Student: A loop phenylalanine, with two tyrosines nearby, marks this site on a glyoxalase-like domain-containing protein from Actinomycetota.

The target is: MPHHSRIDKIVIDVPEADHDKEVGFWQAATGQEMTPFAHYPAYHGALLPGQEIGLLTQRLGEGESRVHLDIHTDDLEAEVARLEELGARRVRQANGWWVMRDPAGLLFCVIPDTSGALNETNAQRWG

The starting 71-residue minibinder is: NDDDDEEGRKVIRYEVPLTPAEVKFARLIQDMYFKDLLKEGYKVLEKSVTIYPNPDPKKDRRVIFTFLVKR

Computed backbone of the complex, before any changes:
């Protein structure tokens, strides 16, 4: 069965102590106001111009600063299998999605979205 | 929550006030609720957002995020 995927968000993960500076830096660097999410206070975010890709900052409870990509797909098992054939590895399942590493060891998330939101206009078809 | 259908489907709604700035990025906020539903073991079959107007453009909007889900 064919399926779709897209990079949906770029997520900048930083310790609490660094978060305000990081928000200010990326707001200035991108020219996009990084809006705090009142109901999800670990996050600030904006939609990047020309694309519907989100740029988020996330307060980390632990660990070091990193960036991860969120991939959305309408078929989680097919997309994870495809990415494994390309050299990615599963790290852990996060209650409904996968955390993976790419061949260089960078973390990313693969998140299932079977709501019909993904189509050939806004995502890449595979198979 | 309304009645489930025969396949265990149900509708979950979140009614939240969003600032005028947050409304511009409502999809990103919807995504947070969407991921919470995934964490609870739901499969999301449909999702939508309804934004109610406010005569004062500086005031928060009443927003409803609606999800058709099943387990």
């Amino acid at each position: 069965m064919p399926h779709h995927s897209r990079i949906d968000k770029i997520v900048i993960d930083v310790p609490e102590a660094d978060h305000d500076k990081e928000v200010g830096f990326w707001q200035a660097a991108t020219g996009q106001e990084m809006t705090p999410f009142a109901h999800y206070p670990a996050y600030h975010g904006a939609l990047l111009p020309g694309q519907e890709i989100g740029l988020l900052t996330q307060r980390l409870g632990e660990g070091e600063s990193r960036v991860h990509l969120d991939i959305h797909t309408d078929d989680l098992e097919a997309e994870v299998a495809r990415l494994e054939e390309l050299g990615a590895r599963r790290v852990r399942q996060a209650n409904g999605w996968w955390v993976m590493r790419d061949p260089a060891g960078l973390l990313f998330c693969v998140i299932p979205d079977t709501s019909g939101a993904l189509n050939e206009t806004n995502a890449q078809r595979w198979g | 929550n309304d009645d489930d259908d025969e396949e265990g489907r149900k509708v979950i709604r979140y009614e939240v006030p969003l600032t005028p700035a947050e409304v511009k990025f409502a999809r990103l906020i919807q995504d947070m609720y969407f991921k919470d539903l995934l964490k609870e073991g739901y499969k999301v079959l449909e999702k939508s957002v309804t934004i109610y107007p406010n005569p004062d453009p500086k005031k928060d909007r009443r927003v409803i995020f609606t999800f058709l889900v099943k387990r």

Tutor: Every structure and binding outcome here is predicted, and none is measured. Each trial mutates the binder's parent sequence, meaning the best design so far.

Student: Val44, in the second strand, makes backbone hydrogen bonds to target Thr114 and Ser115. Would Val44Leu be an upgrade?

Tutor: No, the prediction is more of a wash. Leucine keeps the Thr114 bond but only rests against Ser115. Contact here runs mainly through backbone, so the side chain may matter little.

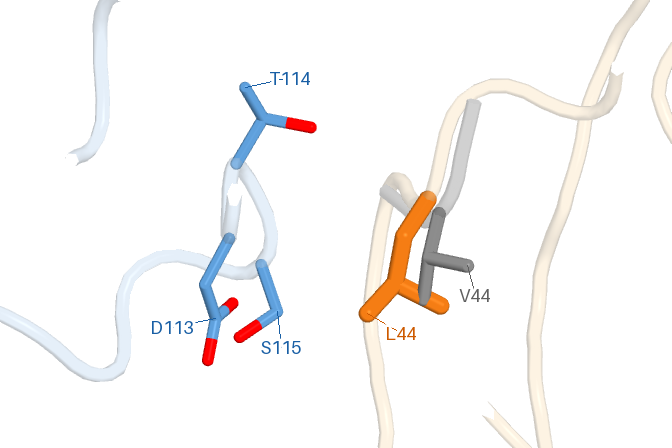
Val44Leu, with the old side chain gray, the new one orange, and target Asp113, Thr114 and Ser115 blue. Only one of the repeated predictions is pictured each time, with dashes for its possible hydrogen bonds; the description keeps to bonds found in a majority of the models.

Student: Val16 touches target His39, and Leu38 meets target Trp97 and Pro112. Does Val16Met/Leu38Met bind better or worse?

Tutor: Worse; predicted binding drops. Met38 keeps both partners, but Met16 leaves His39, and two hydrogen bonds disappear elsewhere. Either flexible methionine might unsettle the fit.

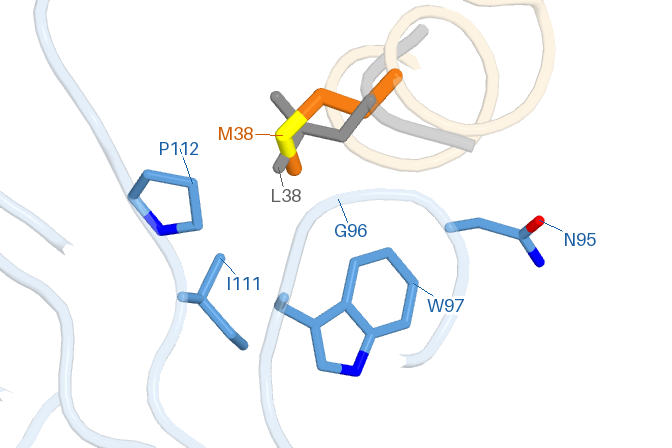
Leu38Met beside target Trp97 and Pro112.

Student: Arg27, on the helix, pairs with target Asp8 and bonds to the Glu52 backbone. What happens with Arg27Lys?

Tutor: Predicted binding is roughly unchanged. Lysine forms a salt bridge with target Glu52 instead, which probably compensates.

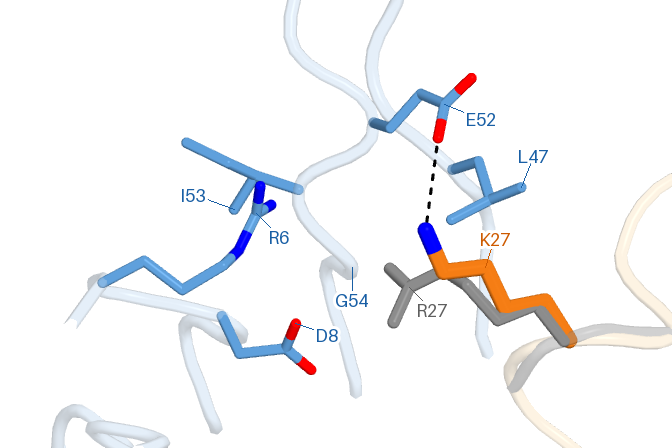
Arg27Lys near target Arg6, Asp8 and Glu52.

Student: Phe25 lies against target Thr35 and Leu47. Suppose someone swaps in Phe25Gln. Is that an upgrade?

Tutor: Yes, a predicted upgrade, and it joins the parent sequence. Glutamine touches target Ala46 and hydrogen-bonds to the Leu47 backbone. Its amide seems to satisfy a polar group on that strand, as a phenyl ring cannot.

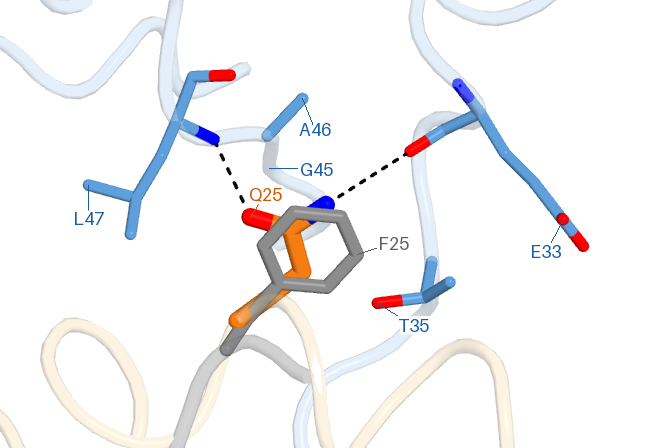
Phe25Gln beside target Thr35, Ala46 and Leu47.

Student: Met32 nestles among target Phe37, Tyr40 and Tyr43. Is Met32Val better or worse?

Tutor: Worse, by prediction. Valine reaches the same rings, but the backbone hydrogen bond to Tyr40 goes. Short and branched near the backbone, it probably fills the space less well and suits a helix poorly.

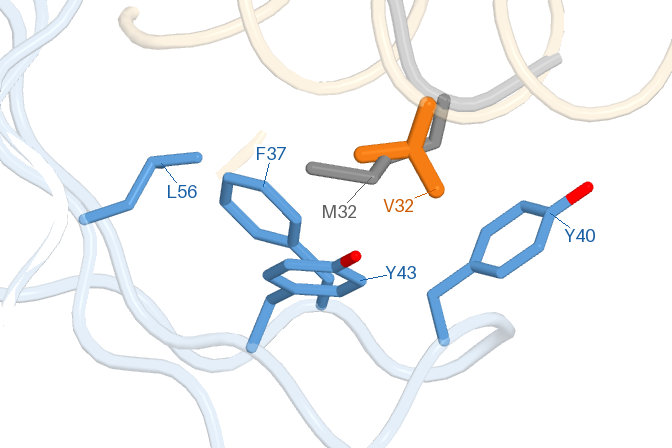
Met32Val among target Phe37, Tyr40 and Tyr43.

Student: Leu28 sits amid target Lys9, Phe37, Ala46, Leu47, Gly54 and Leu56, while Leu45 grazes target Thr114 and Ser115. What does Leu28Gly/Leu45Met do?

Tutor: Modelled binding gets far weaker. Gly28 only brushes Phe37, Met45 stays peripheral, and binder Gln25 loses its hydrogen bond. An emptied pocket is the likely cause, though the mutations aren't separated.

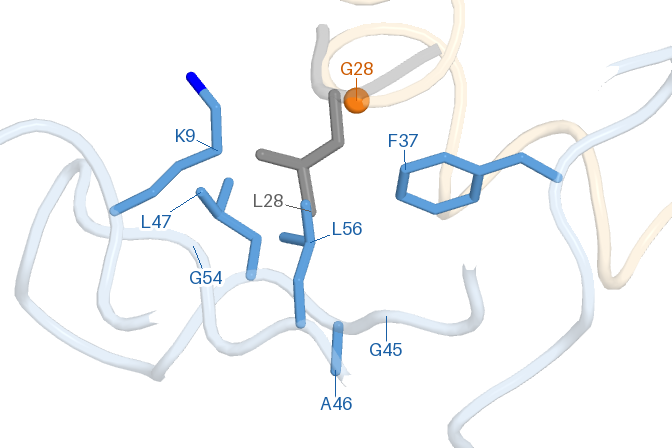
Leu28Gly amid target Lys9, Phe37, Leu47 and Leu56.

Student: Lys39 leans on target Trp97. Would Lys39Arg be an upgrade?

Tutor: No, a computed wash. Arginine leans on the same ring, and presumably either long, positive side chain serves.

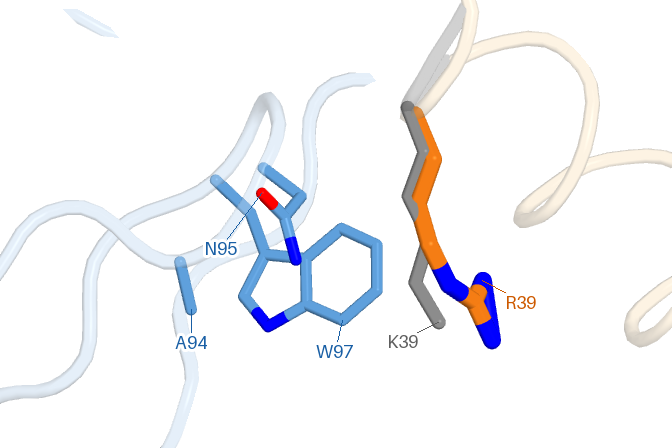
Lys39Arg beside target Asn95 and Trp97.

Student: Asp31 forms a salt bridge with target Lys9, close to the target's similarly negative Asp8. If I order Asp31Gln, should I expect better or worse?

Tutor: Worse; predicted binding drops. Glutamine hydrogen-bonds to both and touches target His72, but the lost charge pair apparently outweighs those gains and any relief from repulsion.

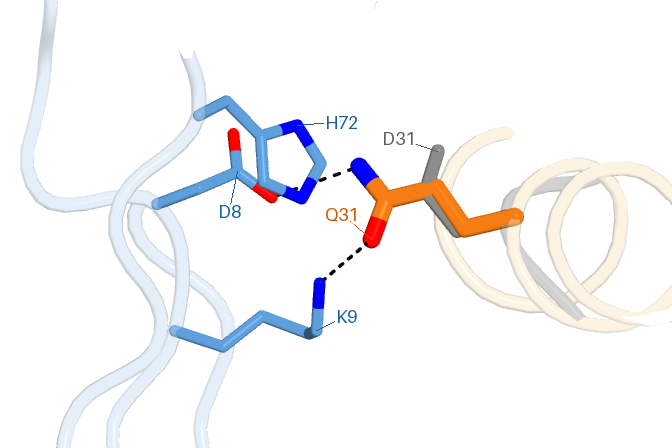
Asp31Gln with target Asp8, Lys9 and His72.

Student: Arg27 holds target Asp8 and Glu52, and Asp36 hydrogen-bonds to target Tyr40. What happens with Arg27Gly/Asp36Glu?

Tutor: Binding is predicted to weaken. Gly27 has no lasting contact, and Glu36 touches Tyr40 without the hydrogen bond. Either loss could matter, as could glycine loosening the helix.

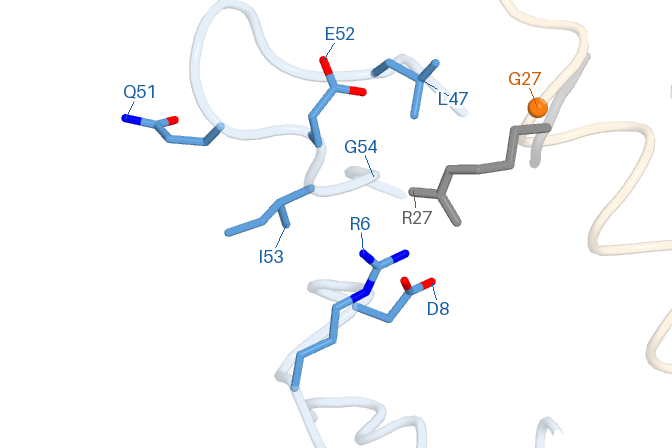
Arg27Gly near target Arg6, Asp8 and Glu52.

Student: Suppose only Asp36, the partner of target Tyr40, changes. Is Asp36Trp an upgrade?

Tutor: No, a predicted downgrade. Tryptophan lies against Tyr40 without hydrogen bonding, and binder Tyr33 loses touch with that ring. Bulk seems a poor substitute for the short polar link.

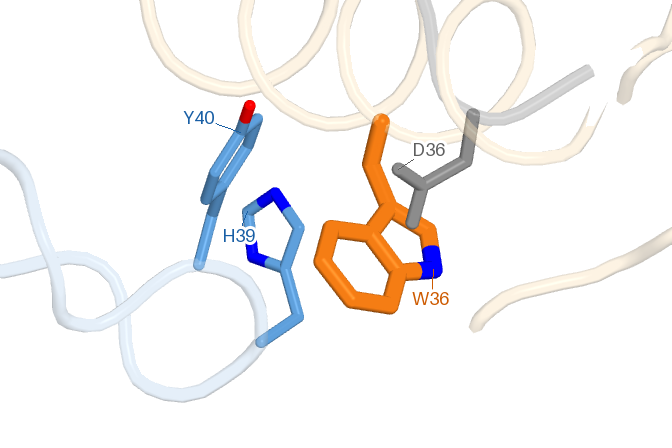
Asp36Trp beside target His39 and Tyr40.

Student: Back to Leu28, in the pocket by target Phe37 and Leu47. Does Leu28His bind better or worse?

Tutor: Far worse in the prediction. Histidine hydrogen-bonds to target Lys9 and the Glu52 backbone but gives up Phe37, Ala46 and Leu56. As with glycine, lost hydrophobic packing is the likely cost.

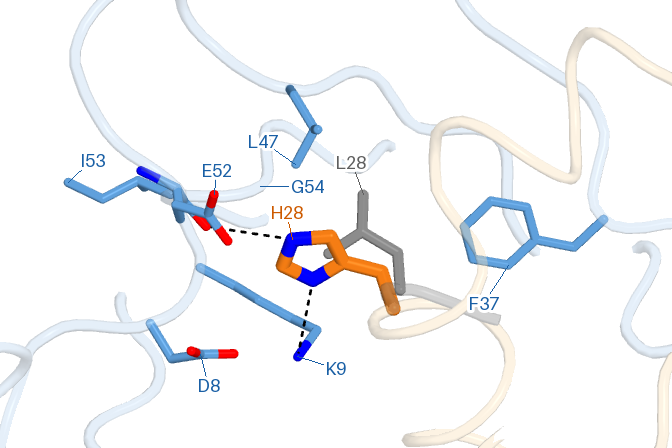
Leu28His amid target Lys9, Phe37, Leu47 and Glu52.

Student: Leu38 rests on target Pro112, and Glu46 skims target Ser115. What if we go with Leu38Glu/Glu46Ser?

Tutor: Computed binding gets much weaker. Both positions keep their partners, so the contacts don't explain it. One possibility is the cost of placing a charge against nonpolar proline.

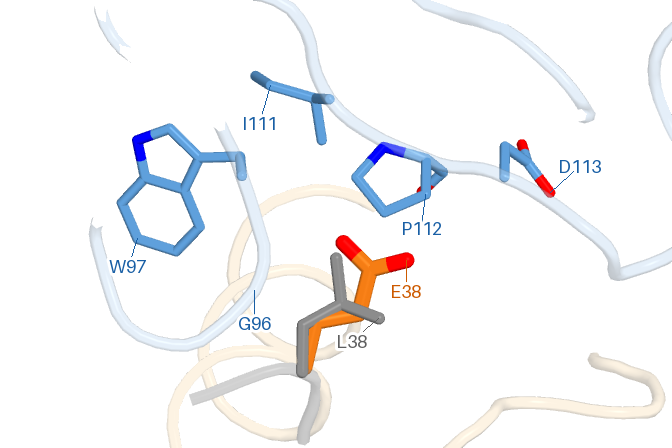
Leu38Glu near target Trp97, Pro112 and Asp113.

Student: Met32 contacts target Phe37, Tyr40 and Tyr43, and Phe34 touches target Asp113. Would Met32Phe/Phe34Met be an upgrade?

Tutor: Yes, a modelled upgrade, and both enter the parent sequence. The new side chains keep those neighbours. Phe32 may fill the aromatic cluster more fully, which fits valine's result, but neither mutation can take sole credit.

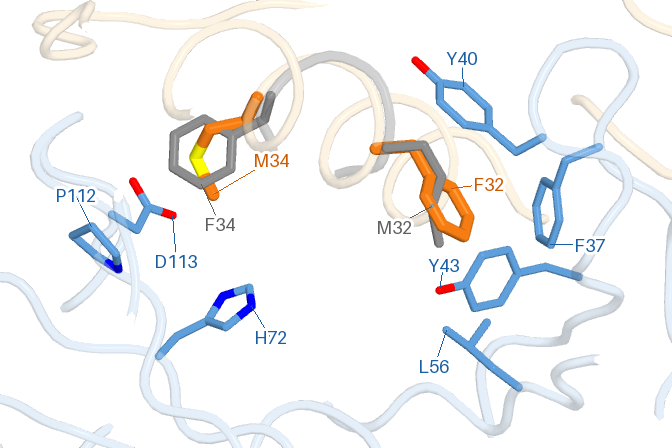
Met32Phe/Phe34Met with target Phe37, Tyr40, Tyr43 and Asp113.

Student: Asp2 sits in a loop without any persistent target contact. Is Asp2Gly better or worse?

Tutor: Neither; predicted binding is about the same. Glycine finds no partner either, as expected away from the interface.

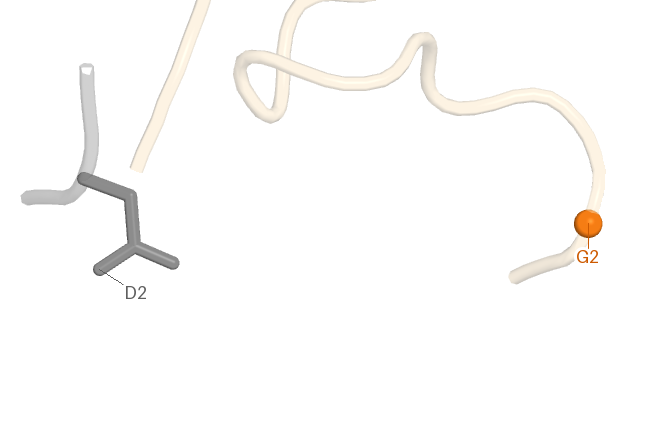
Asp2Gly, with the old binder laid onto the new pose and no target residue near enough to draw.

Student: Arg27 now touches target Leu47 as well as Asp8 and Glu52, and Leu38 still meets target Pro112. What happens with Arg27Phe/Leu38Phe?

Tutor: Predicted binding falls sharply. Phe27 retains only Leu47, while Phe38 stays on Pro112. Losing arginine's salt bridge and hydrogen bond plausibly hurts, though bulk at 38 may contribute.

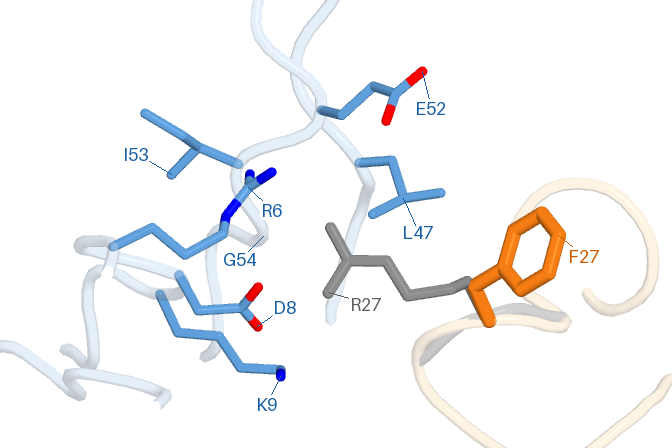
Arg27Phe near target Asp8, Leu47 and Glu52.

Student: Glu22 grazes target Thr35 and Pro36, while Lys47 pairs with target Asp113 and touches Ser115. Is Glu22Asp/Lys47Arg an upgrade?

Tutor: No, a computed downgrade. Asp22 still grazes Thr35, and Arg47 keeps the salt bridge while adding a hydrogen bond to Ser115. These contacts offer no clear explanation.

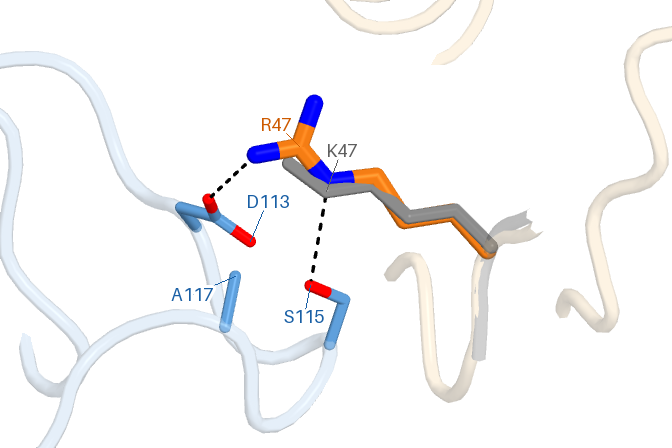
Lys47Arg beside target Asp113 and Ser115.

Student: Val16, in the first strand, now only brushes target His39. Does Val16His bind better or worse?

Tutor: Neither, by prediction. Histidine makes fuller contact with His39, but that seems to add little.

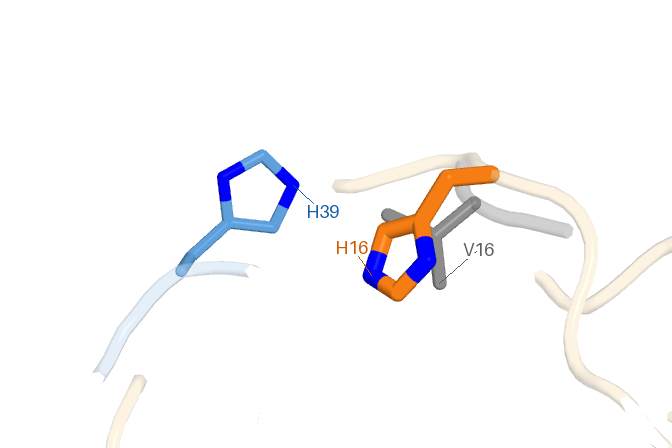
Val16His beside target His39.

Student: Ala21 just reaches target Glu33 and Thr35. What happens with Ala21Ser?

Tutor: Predicted binding improves, so the parent sequence takes it. Serine hydrogen-bonds to both, and binder Glu22 regains a bond to the backbone of target Ala38. The small hydroxyl probably secures this end of the helix.

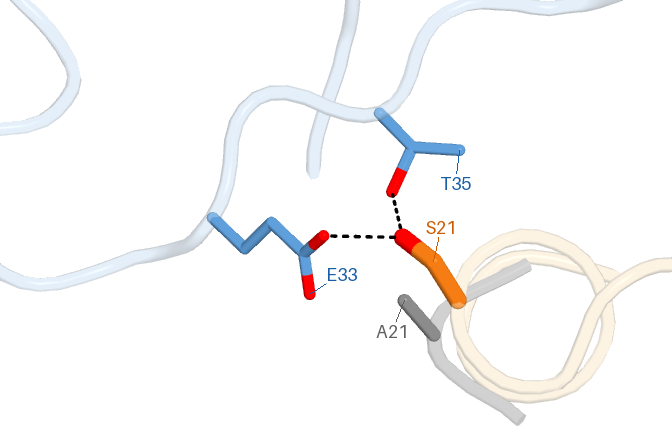
Ala21Ser with target Glu33 and Thr35.

Student: Asp31 pairs with target Lys9, and Val44 bonds to target Thr114 and Ser115. Would Asp31Tyr/Val44Asn be an upgrade?

Tutor: No, a predicted downgrade. Asn44 keeps the backbone bonds. Tyr31 lies against target Lys9, His72 and Ile111 and bonds to Asp70, but the salt bridges from binder positions 27 and 31 vanish. That echoes Asp31Gln, although Asn44 may share the blame.

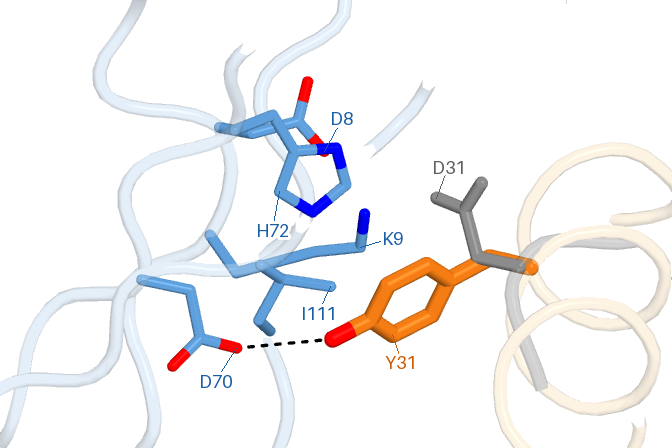
Asp31Tyr among target Lys9, Asp70, His72 and Ile111.

Student: Which design comes out best overall?

Tutor: The one carrying Ala21Ser/Phe25Gln/Met32Phe/Phe34Met, predicted to bind far better than the start, with a confidently modelled interface.

Its sequence is: NDDDDEEGRKVIRYEVPLTPSEVKQARLIQDFYMKDLLKEGYKVLEKSVTIYPNPDPKKDRRVIFTFLVKR

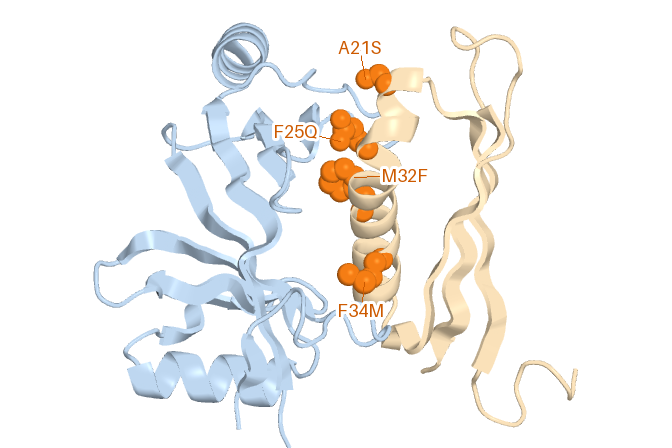
The final complex, with the target pale blue, the binder pale orange and the changed side chains as orange spheres.

Student: So what does this target want from a binder?

Tutor: The predictions favor a helix with a hydrophobic centre: leucine at 28 by target Phe37 and Leu47, and a large nonpolar residue at 32 in the aromatic cluster, best seen as phenylalanine together with Met34. Around it they favor hydrogen bonds, from Ser21 to target Glu33 and Thr35, Gln25 to the target's Leu47 backbone, and Asp36 to target Tyr40. They also favor aspartate at 31 facing target Lys9, and either arginine or lysine at 27.

They argue against glycine or histidine at 28, valine at 32, tryptophan at 36 and neutralizing 31. Removing the charge at 27 or replacing Leu38 also looks risky, though that evidence, like the case against Gly28, comes from paired mutations.